# Reading a nanobody interface through its substitutions

The target is a DUF6894 domain-containing protein from Sphingomonas.

Target sequence: MQRYFFNVRDGASYLDAVGQEFASLADARAAAVRYAADVMRDETAALLSGEDWRVELVNEHGTIVFSIVVFTFAP

Starting nanobody, numbered sequentially along the chain: EVQLVESGGGLVQPGGSLRLSCAASGFRLLFFHMSWVRQAPGKGLEWIGRIILPFNREYNPSLKSLVTISRDNSKNTLYLQMNSLRAEDTATYYCARSDSYDYDDDEDNIAGFDYWGQGTTVTVSS

Computed backbone of the complex, before any changes:
Amino acid sequence: MQRYFFNVRDGASYLDAVGQEFASLADARAAAVRYAADVMRDETAALLSGEDWRVELVNEHGTIVFSIVVFTFAP
Amino acid sequence: EVQLVESGGGLVQPGGSLRLSCAASGFRLLFFHMSWVRQAPGKGLEWIGRIILPFNREYNPSLKSLVTISRDNSKNTLYLQMNSLRAEDTATYYCARSDSYDYDDDEDNIAGFDYWGQGTTVTVSS
Repeated sequence: MQRYFFNVRDGASYLDAVGQEFASLADARAAAVRYAADVMRDETAALLSGEDWRVELVNEHGTIVFSIVVFTFAP
Repeated sequence: EVQLVESGGGLVQPGGSLRLSCAASGFRLLFFHMSWVRQAPGKGLEWIGRIILPFNREYNPSLKSLVTISRDNSKNTLYLQMNSLRAEDTATYYCARSDSYDYDDDEDNIAGFDYWGQGTTVTVSS
């Protein structure tokens, strides 16, 4: 089991101070993908009107080991 | 400004069920760990459980079979479902937010609570 942290950046920073333990990095990455999906579904109007945003998966040593970055543009 | 407003308390018969709500404003529940805590008259605070980012839920082992925590992100509302209520469940129930900057030096991240609601009272009596 290793602890991972789920940060969100969208011009502001929402830092996960608690984290959650996962059996593997693969499980933590899957959770990060589902979290990003929830953000897109539930925060669409607020987040889509701002800057690019991302979910950062950080290990217990402070290293970003996975990121999901979402860009939007109006051509 | 951050606000948490609990509701849904009231008088309920033993064996009954009740769902409490915690309406959040000034922040998004989706980005924070959230807890339910209760205080029976004349007693100390008892932690009920929490929702941990991104999806996990943890419960006080003594209450685990009686309670369920959920949230509705579209309404920015946290819920506590209580079943099979007993007289000892009479208490004021609070929701609380974990500090977004609460950092634990020893990697055993224990979040403090930076915002609390005013509480909603549940009375279980026949």

Every structure here is a prediction, and every binding outcome is inferred from those structures without any measurement.

## CDR1 and its neighbours

The first mutant pairs F31Y in the binder's CDR1 with I52T in CDR2. F31 rests against target V8 and Y14, while I52 only grazes target G19 and Q20. The mutant is a better predicted binder and becomes the incumbent, the design on which further substitutions are made. Y31 keeps the old packing and hydrogen-bonds to target D10 and W53, while T52 both packs against and hydrogen-bonds to target Q20. Either substitution could account for the gain.

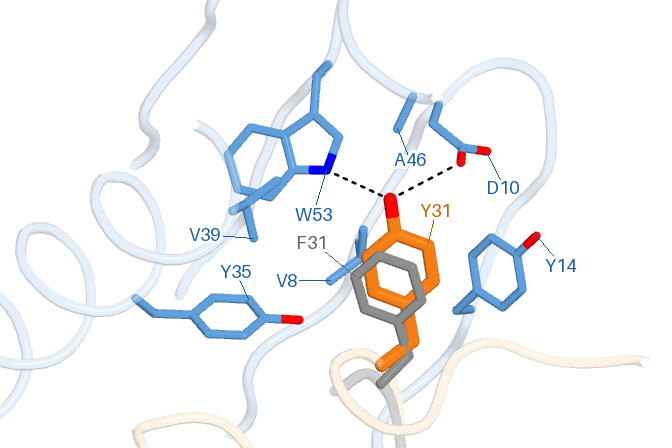
F31Y among target V8, D10, Y14 and W53, with the old side chain gray, the new one orange and target residues blue. Throughout, dashed lines are the polar contacts of just the one model drawn; the discussion ignores those that don't recur across predictions.

Next, Y31F removes the hydroxyl that reaches target D10 and W53. Predicted affinity is higher, and this mutant takes over as incumbent. F31 lies against target V8, Y14 and L47, largely nonpolar company in which a hydroxyl may cost more to strip of water than its hydrogen bonds repay. The incumbent now differs from the start only by I52T, so that substitution earns the credit for the progress so far.

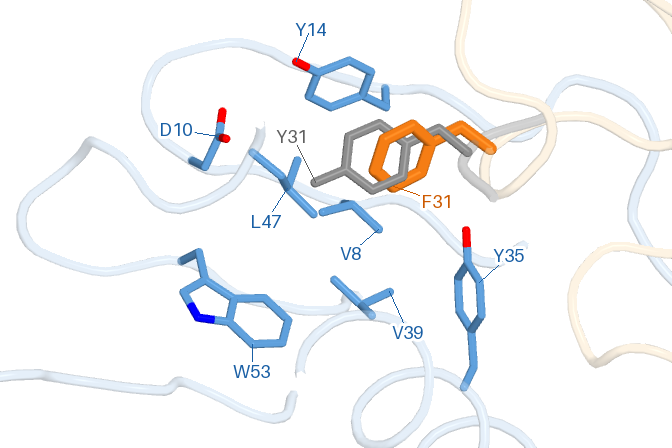
Y31F with target V8, D10, Y14, L47 and W53.

In CDR3, S98Y puts a large ring in place of a serine that just brushes target V18. The mutant comes out behind in the prediction and is dropped. Y98 finds no lasting partner, and although binder L30 and F55 add packing on the target helix, T52 loses its hydrogen bond to target Q20 and L53 leaves target D16. The extra bulk may nudge the neighbouring loops out of place.

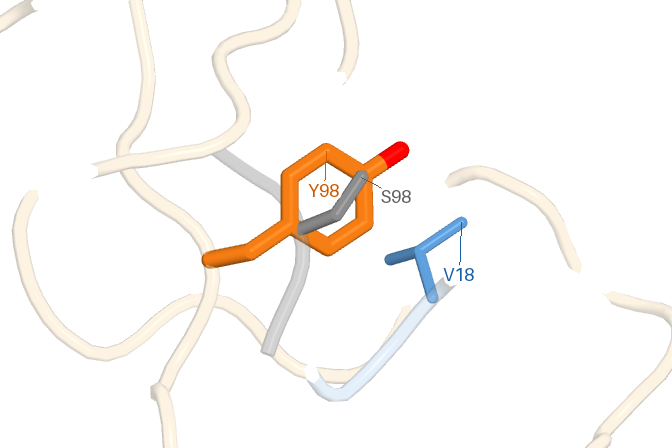
S98Y beside target V18.

R28M removes the CDR1 arginine that lies against target E43 and forms a salt bridge with it. The result is a large predicted loss, so R28 stays. The mutant cannot be placed reliably on the target, leaving no new contacts to read. Methionine is long and flexible like arginine but uncharged, which suggests that the charge pairing is what matters.

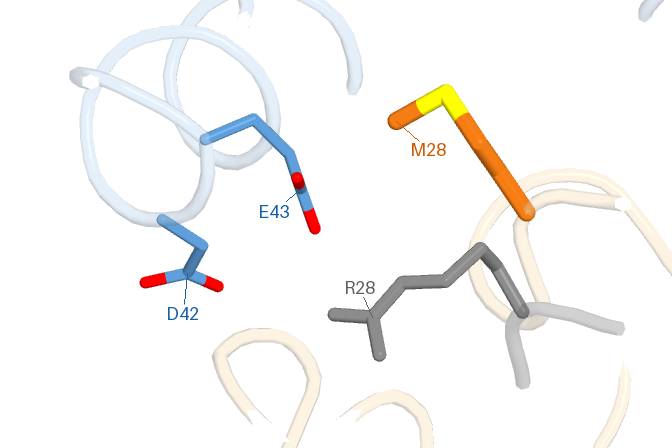
R28M near target D42 and E43.

H33Y and F55Y arrive together. Binder H33 hydrogen-bonds to target D16 and touches V18 and G19, while binder F55 leans on Y35 and D38 of the target helix. Predicted binding is sharply reduced, and neither substitution is kept. No dependable model of the complex emerges. Both replacements are larger than the originals, so crowding is plausible, but it cannot be pinned on either site.

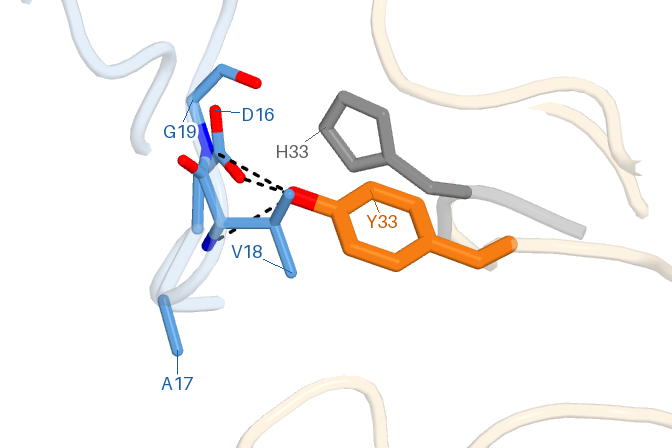
H33Y with target D16, A17, V18 and G19.

D99M replaces a CDR3 aspartate that makes only glancing contact with target A17. This is a poorer predicted binder, and the incumbent stands. M99 is just as marginal against A17, while binder F31 loses target L47 and binder H33 loses target G19. The local contacts do not explain the result, though the aspartate may help shape its own loop.

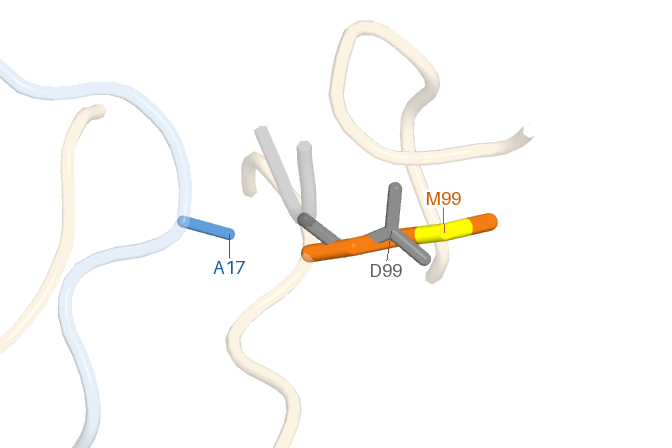
D99M next to target A17.

## The target's nonpolar patch and helix

F31I exchanges the binder ring that sits against target V8, Y14 and L47 for a branched aliphatic side chain. Predicted affinity is far lower, and F31 is retained. The mutant has no trustworthy bound arrangement to inspect. Since isoleucine is also strongly hydrophobic, the site probably depends on the flat shape and longer reach of phenylalanine.

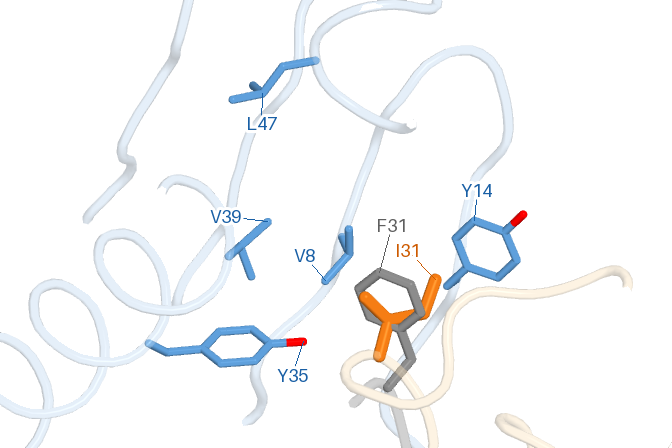
F31I among target V8, Y14, Y35, V39 and L47.

F31W enlarges that same ring, and L53Y accompanies it, replacing a CDR2 leucine that contacts target D16 and Y35. The pair comes out far behind in the prediction and is discarded. Again the binder's position is too uncertain to yield contacts. The larger aromatics may overfill this part of the interface, although either alone could be responsible.

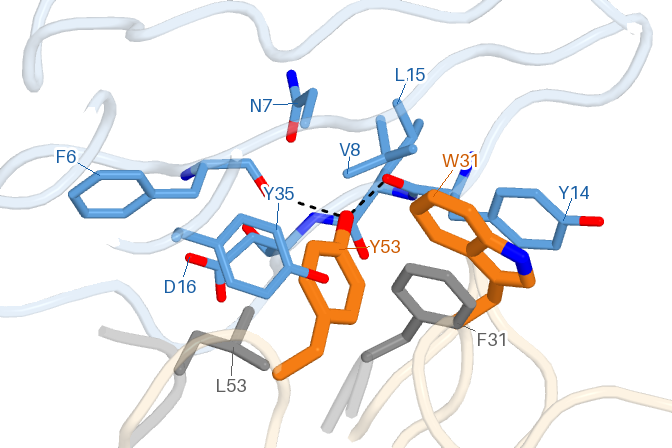
F31W and L53Y with target F6, V8, Y14, D16 and Y35.

The next mutant combines H33T with N56F. Binder H33 hydrogen-bonds to target D16 beside V18 and G19, and binder N56 hydrogen-bonds to target Q20. Predicted binding is improved, and both substitutions enter the incumbent. T33 keeps only the contact with target V18, while F56 spreads across target Q20 and F22. Binder E58 now hydrogen-bonds to Q20, and binder F31 trades target L47 for E43. New aromatic packing may outweigh the lost polar contacts, but the smaller residue at 33 could also contribute.

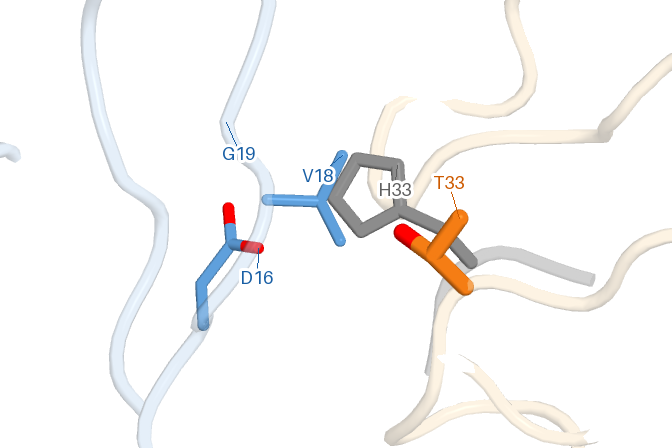
H33T beside target D16, V18 and G19.

L30I moves the branch point of a CDR1 side chain. L30 touches target V39 and E43 and has a backbone hydrogen bond to target Y35. The substitution brings a predicted gain and is carried forward. I30 preserves those interactions and also reaches target D38. Leucine and isoleucine have the same atoms, so a closer fit to the helix surface is the likely reason.

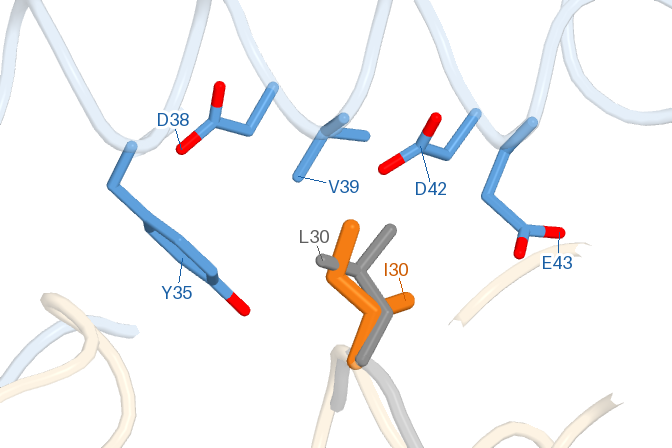
L30I against target Y35, D38, V39 and E43.

F31Y returns, this time with the reversion F56N. In the incumbent, F31 contacts target V8, Y14, V39 and E43, and F56 covers target Q20 and F22. Predicted affinity is lower, so both phenylalanines stay. Y31 hydrogen-bonds to target W53 but gives up V39 and E43, while N56 no longer reaches target F22. Binder T52 and E58 also lose their hydrogen bonds to target Q20. This fits a preference for nonpolar rings at both positions, without showing how the loss divides between them.

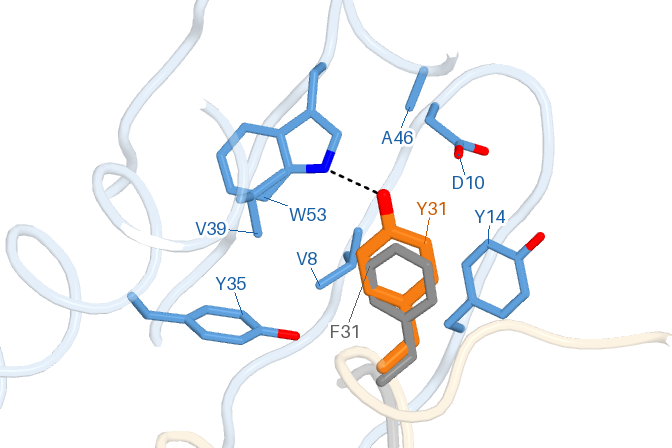
F31Y with target V8, Y14, V39 and W53.

## CDR3 and the target surface around V18

F31V and Y101F each trim an aromatic residue. Binder F31 has the partners just described, and Y101 in CDR3 lies against target R3 and V18. The mutant is a poorer predicted binder and is set aside. V31 holds target V8 and Y14 but loses V39 and E43, while F101 merely skims target A17. Binder I30 picks up target D42 as the framework residue N73 lets go of it. Shorter reach at 31, the missing hydroxyl at 101, or both may be to blame.

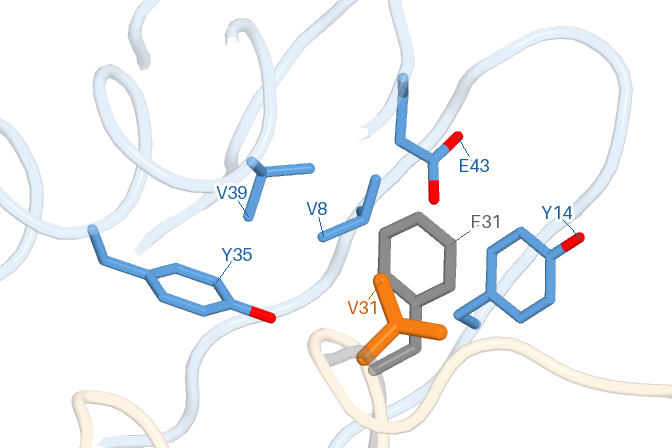
F31V among target V8, Y14, V39 and E43.

E58W replaces the binder glutamate that hydrogen-bonds to target Q20, while Y101D puts an acid in place of the ring on target R3 and V18. Together they give a predicted loss, leaving the incumbent as it is. W58 still hydrogen-bonds to Q20 and adds packing, but D101 makes no persistent contact, even with the positively charged R3. Binder D105 also ends up near the like-charged target E21. Losing the tyrosine's packing is a reasonable explanation, though it is not tested alone.

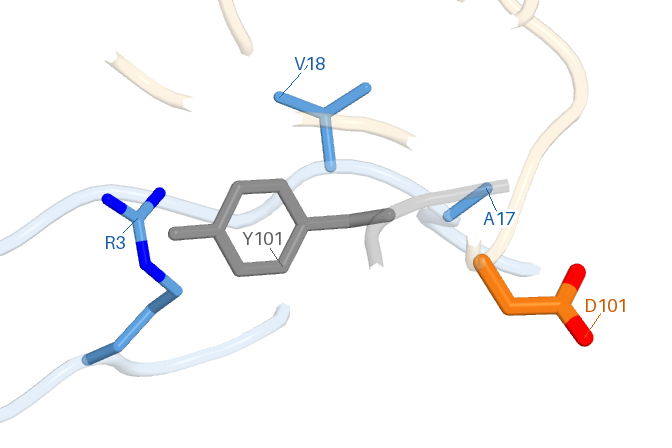
Y101D near target R3, A17 and V18.

## CDR2 and the flanking loops

R50M and T52P both alter CDR2. R50 sits close to another positive charge, target R3, and T52 hydrogen-bonds to target Q20. Predicted binding is greatly reduced, and the mutant is dropped. M50 meets target V18 and P52 touches Q20, but binder T52's hydrogen bond is gone, as is that of E58, and binder Y101 leaves target R3 and V18. Proline lacks a hydroxyl and restricts the backbone, which may outweigh any relief of repulsion. R50 might also help to position its neighbours.

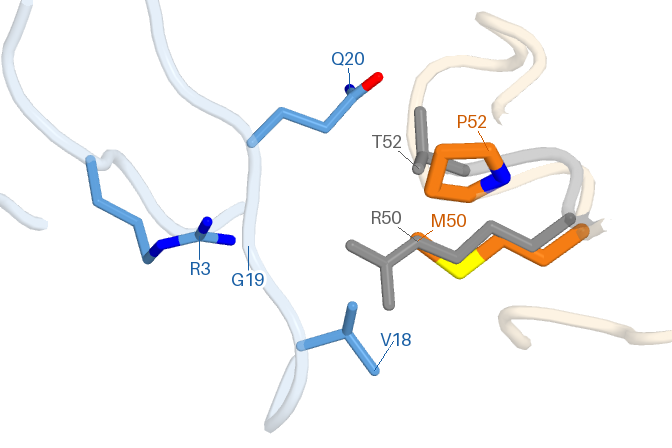
R50M and T52P with target R3, V18, G19 and Q20.

L29I changes a CDR1 residue with no regular target partner, and F55G removes the binder ring lying on target Y35 and D38. The mutant comes out ahead in the prediction and becomes the incumbent. Neither new residue holds a contact with the target. Instead, binder T52 settles against target Q20 and binder F56 reaches target A31, while binder P54 and E58 release Q20. Glycine's backbone freedom may let CDR2 seat more comfortably, although an indirect effect of I29 cannot be excluded.

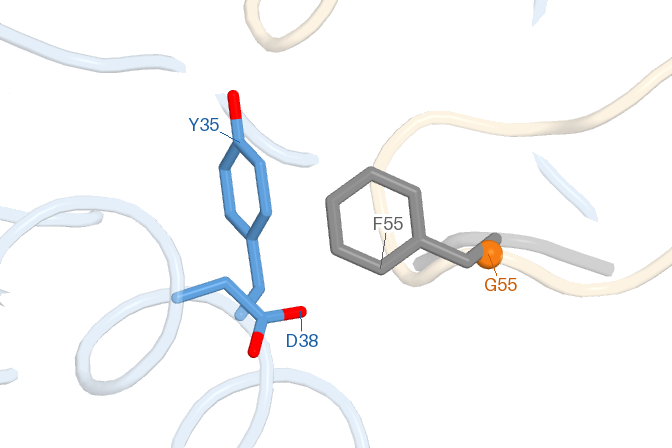
F55G beside target Y35 and D38.

F31I is now tried with L53W. Binder F31 currently touches target V8, Y14 and V39, and binder L53 fits among target F6, D16 and Y35. Predicted affinity is much lower, and neither substitution survives. The new tryptophan touches a broad stretch of the target and hydrogen-bonds to its F6 backbone, while I31 loses target V39. The binder also shifts, separating its T33 from target V18 and breaking the hydrogen bond from T52 to target Q20. The tryptophan may gain its contacts by displacing others, but F31I is already very costly alone and could explain the loss.

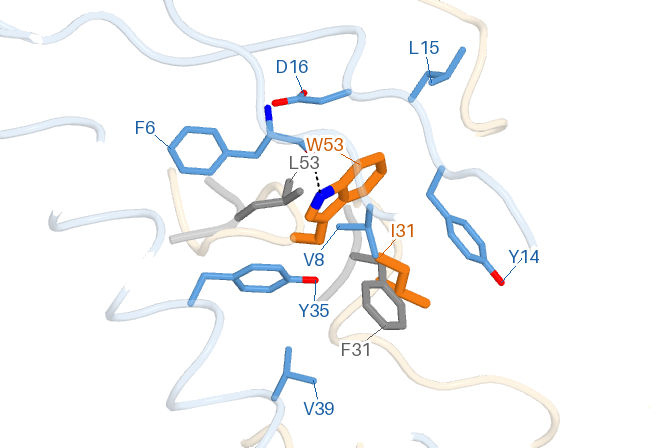
L53W and F31I with target F6, V8, Y14, D16, Y35 and V39.

R28N and Y101E together make the binder more negative. R28 forms the salt bridge to target E43, and Y101 rests on target R3 and V18. The mutant is a far poorer predicted binder, so the incumbent holds. N28 still touches E43 and hydrogen-bonds to it, E101 only brushes target A17, and binder P54 loses target A31. In keeping with R28M, a neutral side chain seems an inadequate substitute for the charge, though the missing tyrosine may share the blame.

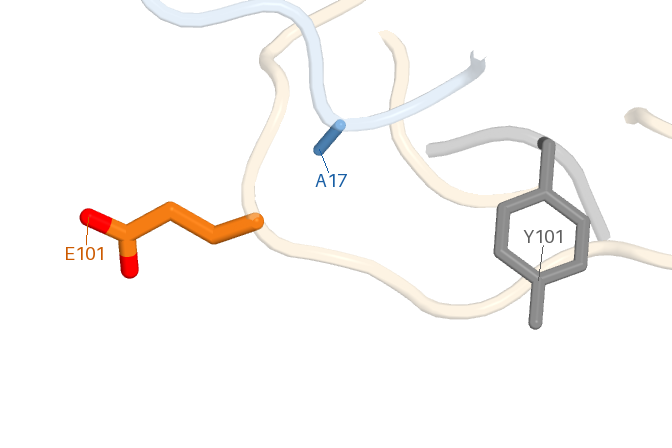
Y101E near target A17, with the old binder laid onto the new pose.

## What the target wants from a binder

The best design overall carries L29I, L30I, H33T, I52T, F55G and N56F. It is a far better predicted binder than the starting nanobody, and its interface is modelled with confidence.

Final sequence: EVQLVESGGGLVQPGGSLRLSCAASGFRIIFFTMSWVRQAPGKGLEWIGRITLPGFREYNPSLKSLVTISRDNSKNTLYLQMNSLRAEDTATYYCARSDSYDYDDDEDNIAGFDYWGQGTTVTVSS

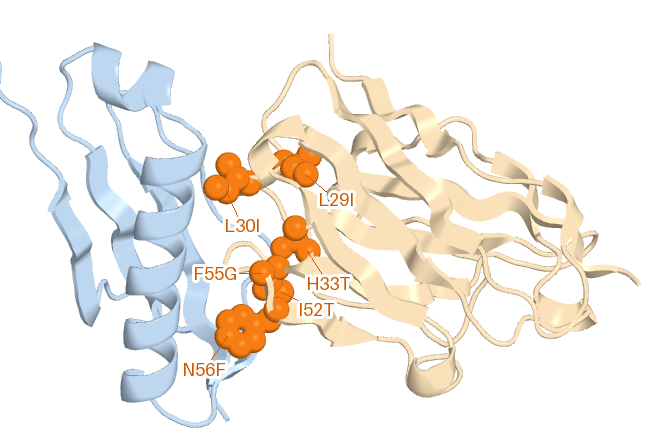
The whole final complex, with the target pale blue, the binder pale orange and side chains that differ from the start as orange spheres.

In CDR1, the predictions favor a positive charge at binder position 28 to pair with target E43, isoleucine at 30 along the target helix, and phenylalanine at 31 against target V8, Y14 and V39. In CDR2 they favor threonine at 52, a small polar side chain that hydrogen-bonds to target Q20. These are the firmest lessons, because each rests on designs that differ by a single substitution.

Paired substitutions give more tentative support to the rest. They favor a compact threonine at binder position 33 over target V18, leucine at 53 against target F6, D16 and Y35, glycine at 55, phenylalanine at 56 across target Q20, F22 and A31, and tyrosine at 101 on target R3 and V18. Binder P54 and N73 also contact the target but are never varied. Binder R50 remains near target R3, and the value of removing that charge alone is unknown.

The predictions argue against neutralizing binder position 28, reshaping the ring at 31, or placing large side chains at the marginal positions 98 and 99. Mutants with large aromatics at 53, proline at 52 or an acid at 101 also fall behind. An added hydrogen bond or a wider contact does not guarantee a predicted gain: the favored side chains fit their own site while leaving the rest of the interface well seated.